# A nanobody against ribosomal protein uS17

Our starting design is a 118-residue nanobody modelled against small ribosomal subunit protein uS17 from Treponema denticola.

Target: METTENTKKIGKREFVGIVTSDKMNKTIVVEVRTKKLHKLYKKYVSSSKKYKAHDEENTAHIGDTVRIVEHKPISKDKAWMLTEVIERAK

Starting design: QVQLQESGGGLVQAGGSLRLSCAASGTISSLLYMGWYRQAPGKERELVAGINSRGNTRYADSVKSRFTISRDNAKNTVYLQMNSLKPEDTAVYYCAAVPKDNYGPFYWGQGTQVTVSS

Numbering is sequential along each chain, with no antibody scheme. The binder sits mainly on the target's strands. Its Y33 and F106 rest on target I86, and its Y37 and R58 engage target E84. In CDR3, V98 and F106 cover target V16, whose backbone hydrogen-bonds to that of binder G104.

Every structure and outcome here is computed, and none is confirmed by experiment. Each variant is compared with the reference, the best design so far.

## CDR1 and its partners

Q: Might the Y33Q variant be expected to bind the target more poorly?

A: Yes, poorer binding is expected. Binder Y33 lies against target I86, whereas with glutamine the model finds no reliable pose. That hydrophobic side chain probably needs the broad face of a ring.

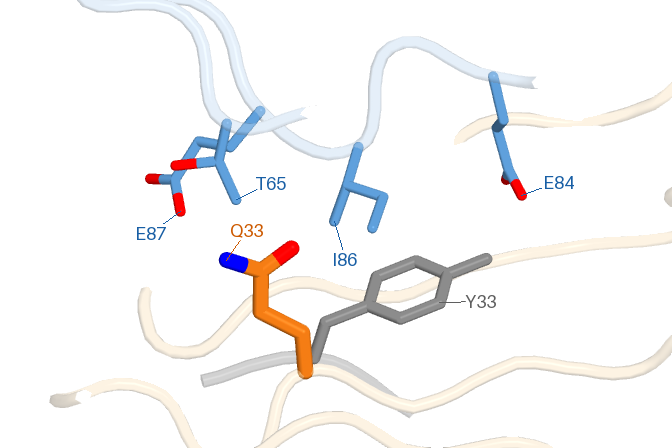
Y33Q laid onto the earlier pose near target E84, I86 and E87, with the old side chain gray, the new orange and target residues blue. Dashes in these pictures mark polar contacts in a single prediction; only those that persist from model to model count as bonds in the text.

Q: Is I28D+R58Y predicted to bind worse?

A: Yes, far worse, and its placement is uncertain. Binder I28 has no steady contact, while R58 in CDR2 forms a salt bridge with target E84. Tyrosine cannot supply that charge, a plausible cause, though I28D may contribute.

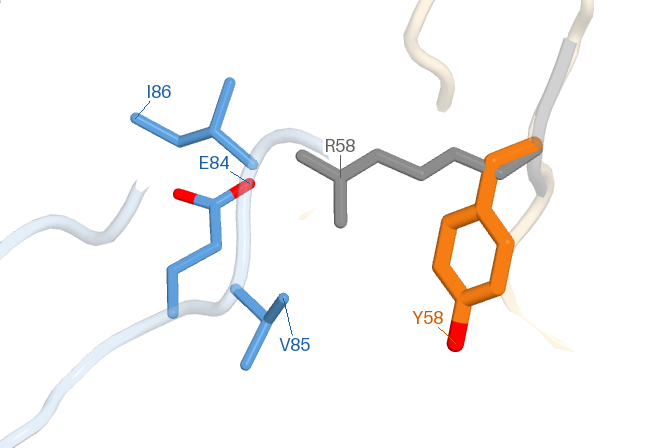
R58Y laid onto the earlier pose, with target E84, V85 and I86.

Q: What is the net effect of L32S+P105Y?

A: A net gain in predicted binding, so both swaps enter the reference. Binder L32 only grazes the target, and serine makes no steady contact. In CDR3, P105 brushes target V16, whereas tyrosine packs against T34. That added surface may outweigh binder Y103 leaving target I18, but neither swap is tested alone.

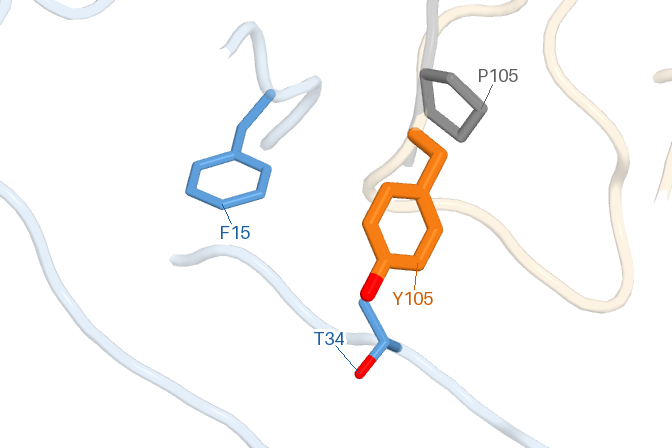
P105Y with target F15 and T34.

## CDR3 along the V16 strand

Q: Would G104Y be worth keeping?

A: No, modelled binding declines. The backbone hydrogen bond to target V16 disappears, and tyrosine only skims V16 and R33. Glycine, being tiny and flexible, probably lets the loop settle close to the strand.

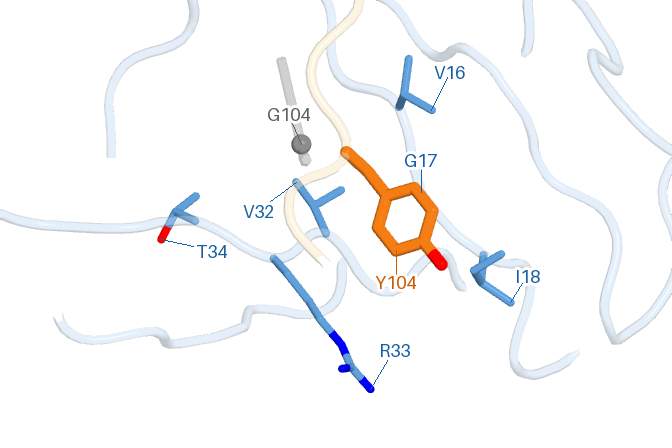
G104Y with target V16, V32, R33 and T34.

Q: Better, worse or a tie for Y33S+G104P?

A: Far worse in the prediction, with no trustworthy pose. Serine removes the ring that covers target I86. Proline stiffens the loop and lacks a backbone NH to donate in strand pairing. Either could be damaging.

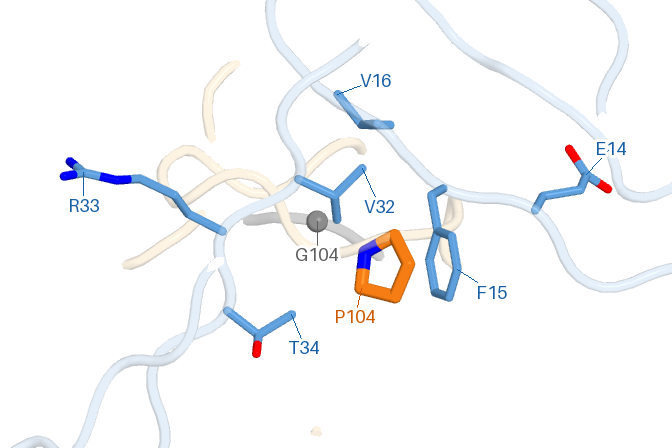
G104P laid onto the earlier pose, with target F15, V16 and R33.

Q: A quick check on G104A+Y105F: gain, loss or wash?

A: A predicted loss. Alanine keeps the backbone bond to target V16 and adds packing on T34, while binder N52 gains contact with target E87. Phenylalanine, however, hardly reaches T34, where tyrosine sits firmly. The extra methyl or the missing hydroxyl may unsettle the loop.

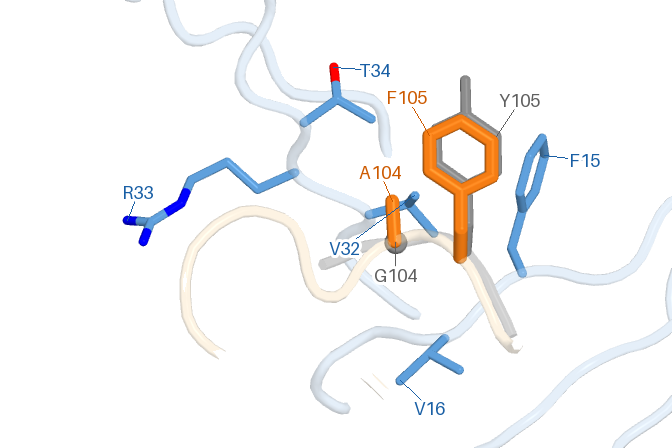
G104A+Y105F with target F15, V16 and T34.

Q: Should we expect poorer binding from D101Q+F106I?

A: Yes, poorer binding is expected. Binder position 101 just brushes target K35 either way. F106 spans target V16, R67 and I86, but isoleucine keeps only R67. The pose shifts, and binder R45 gains a salt bridge with target E14. That seemingly fails to repay the lost hydrophobic cover.

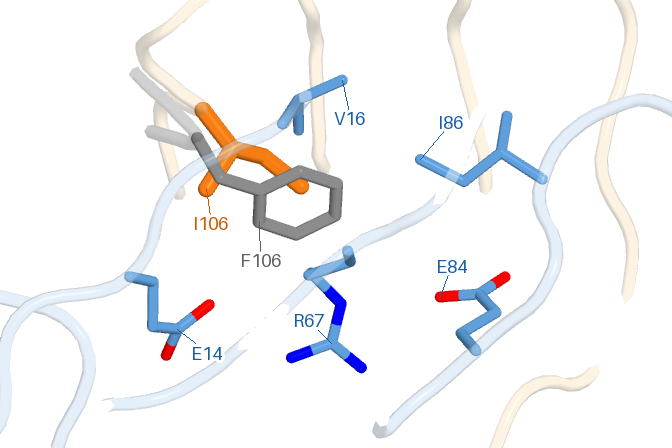
F106I with target V16, R67 and I86.

## Around E84, I86 and T34

Q: Does R58T+Y105Q bind worse in the model?

A: Yes, far worse, with no dependable pose. Threonine is short and uncharged, so it cannot replace the salt bridge to target E84. Glutamine removes the ring resting on target T34. We cannot apportion the damage.

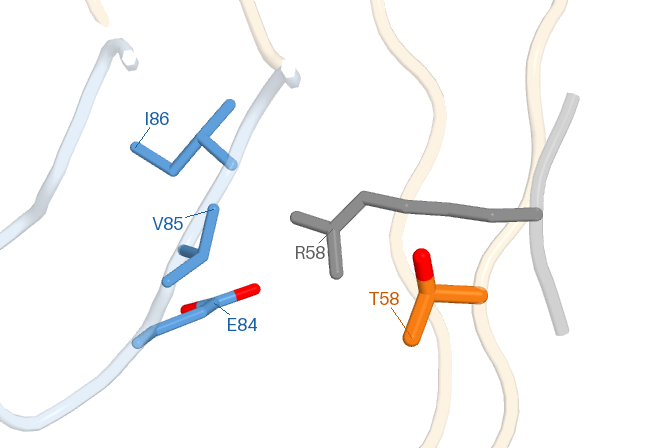
R58T with target E84, V85 and I86.

Q: What net effect comes from Y33E+F106L?

A: A large net loss in predicted binding, and the model cannot place the binder confidently. Both original rings touch target I86. Leucine offers less surface, and glutamate puts negative charge near target E84 and E87, probably a poor match.

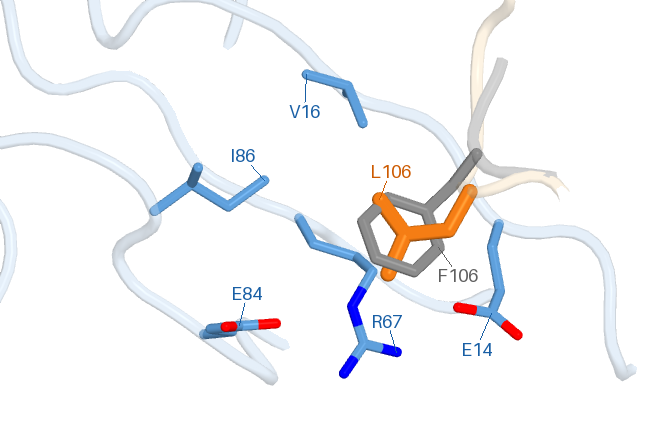
F106L laid onto the earlier pose, with target V16, R67 and I86.

Q: If Y103F+G104S were adopted, would it help?

A: No, computed binding declines. Binder Y103 touches target R33, T34 and K35 only lightly, and phenylalanine holds no steady contact. Serine bonds to the backbone of target R33, but the pairing with V16 is gone, which may be the greater cost.

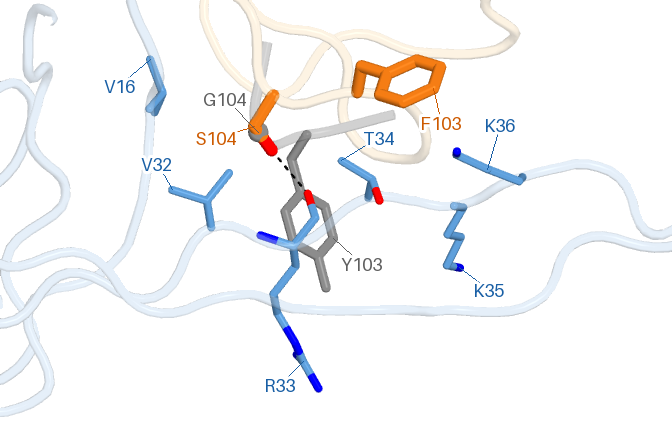
Y103F+G104S with target V16, R33, T34 and K35.

Q: How would you tag V98I: better, worse or tie?

A: Better by prediction, and it becomes the reference. Valine at this CDR3 position contacts target V16, while isoleucine reaches both V16 and I86. One extra carbon apparently fills the space between two hydrophobic side chains.

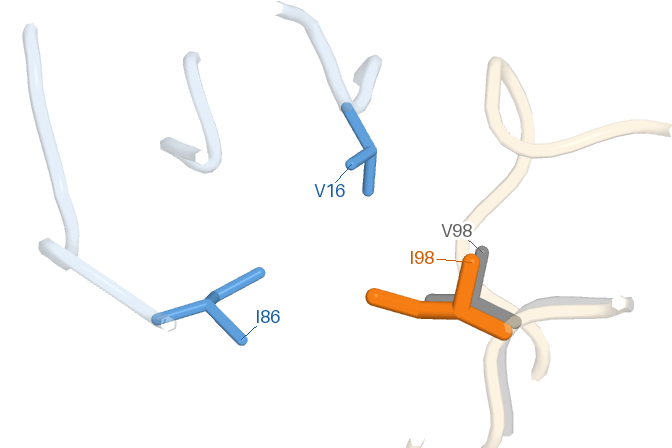
V98I with target V16 and I86.

## CDR2 and CDR3 together

Q: Is R58K+G104R a gain, a loss or a wash?

A: A predicted loss. Lysine keeps the salt bridge to target E84 and bonds to the V85 and I86 backbone, though arginine's packing goes. In this reference, binder G104 pairs with the backbones of both target V16 and R33. R104 keeps the V16 bond and leans on F15 and V32, but loses the R33 bond, and binder Y105 leaves target T34. The new bulk may displace the loop.

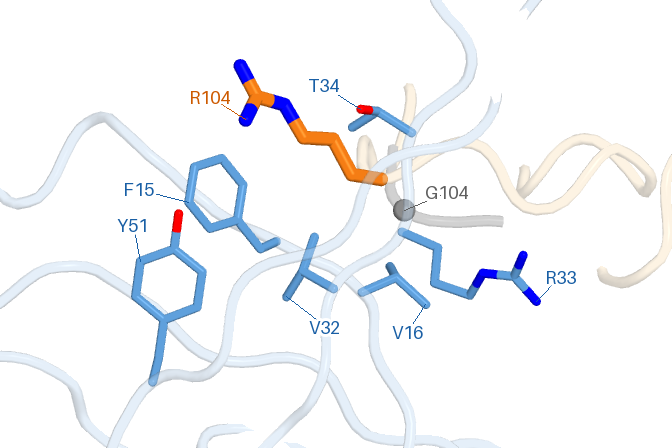
G104R with target F15, V16, V32 and R33.

Q: Might R54N+Y103M bind more poorly?

A: No, it is expected to bind better, and both swaps join the reference. Asparagine gives up binder R54's salt bridge with target E87. Y103, by now lying against target G17, I18 and R33, becomes a methionine that merely grazes V16 and R33. These contacts do not explain the gain.

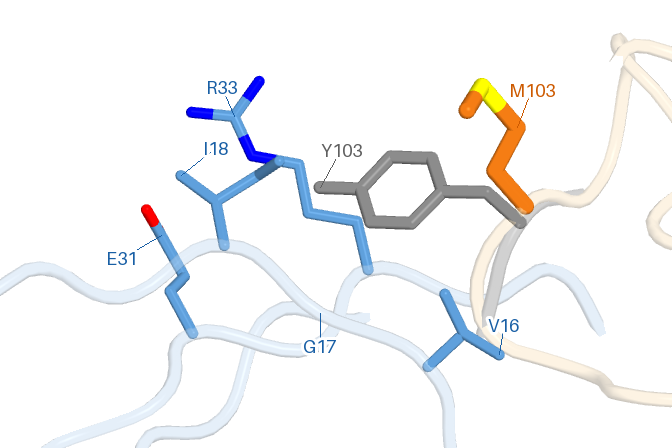
Y103M with target V16, G17, I18 and R33.

Q: Is N54R+R58K going to bind worse?

A: No, about equally in the model, so the reference stands. R54 only brushes target E87, where asparagine has no steady contact. K58 preserves the E84 salt bridge and the V85 and I86 backbone bonds, although it and binder F106 lose their packing on I86. Lysine thus seems tolerable, pointing to G104R in the earlier loss.

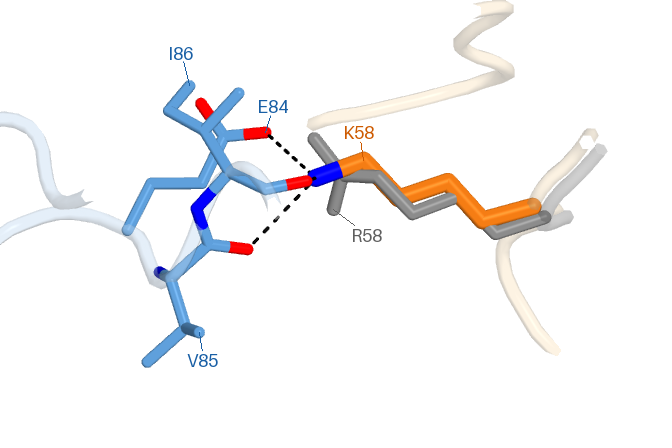
R58K with target E84, V85 and I86.

Q: What is the net effect of R58P+F106H?

A: A large predicted loss, in a different pose. Proline abandons target E84, V85 and I86 and rests on R67. Histidine keeps target V16 and forms backbone bonds with R33 and K35, but leaves R67 and I86. The new bonds apparently cannot replace the hold on the E84–I86 strand.

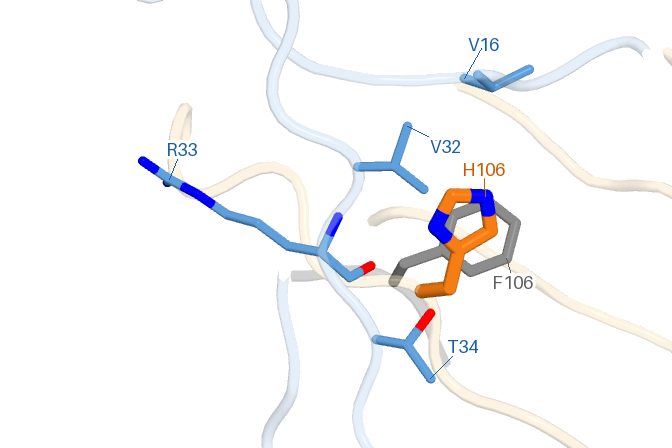
F106H with target V16, V32, R33 and T34, the old binder laid onto the new pose.

Q: Would N54R alone be worth keeping?

A: Not especially; predicted binding barely changes, and the reference stays. Neither residue holds a steady target contact. Since reversing R54N makes so little difference, Y103M probably accounts for that pair's gain.

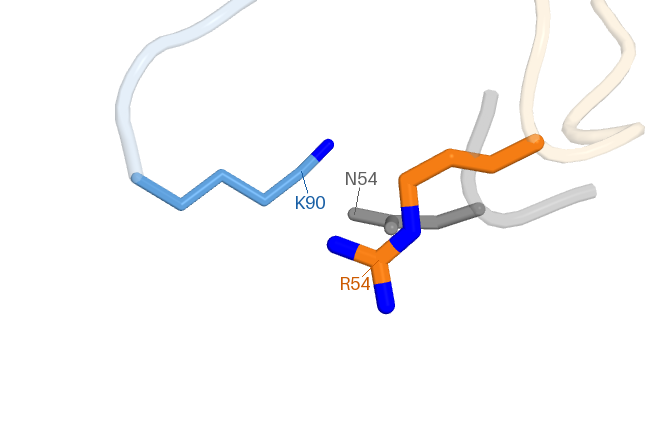
N54R with target K90.

## What the target asks of a binder

The best design carries L32S+R54N+V98I+Y103M+P105Y. It is predicted to bind far better than the start, with moderate confidence in the modelled interface.

Final design: QVQLQESGGGLVQAGGSLRLSCAASGTISSLSYMGWYRQAPGKERELVAGINSNGNTRYADSVKSRFTISRDNAKNTVYLQMNSLKPEDTAVYYCAAIPKDNMGYFYWGQGTQVTVSS

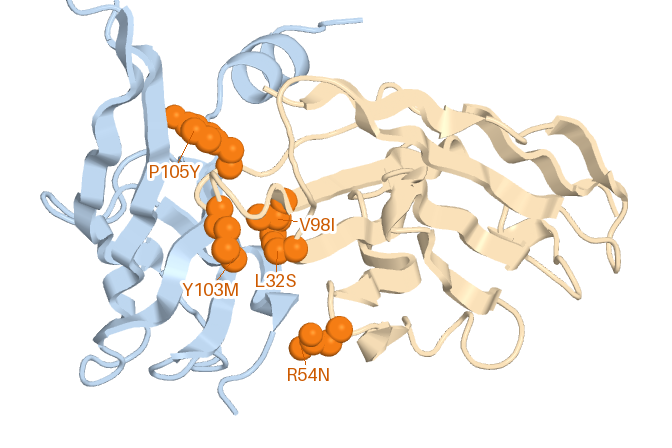
The final complex, target pale blue and binder pale orange, with side chains that differ from the start as orange spheres.

The predictions favor hydrophobic cover over target V16 and I86, from isoleucine at binder 98 and aromatic rings at 33 and 106. They favor a long, positive side chain at 58, arginine or lysine, facing target E84. They also favor glycine at 104, paired with the backbones of target V16 and R33, flanked by methionine at 103 and a tyrosine at 105 that rests on target F15 and T34. Binder Y37, N102 and W108 add hydrogen bonds to target E84, K35 and E14 respectively, though no variant tests them. Position 54 appears to need no charge.

Avoid replacing G104, removing the charge at 58, or trading the rings at 33 and 106 for smaller or more polar side chains. Every such variant fares worse in the predictions, although most carry a second swap that may share the blame.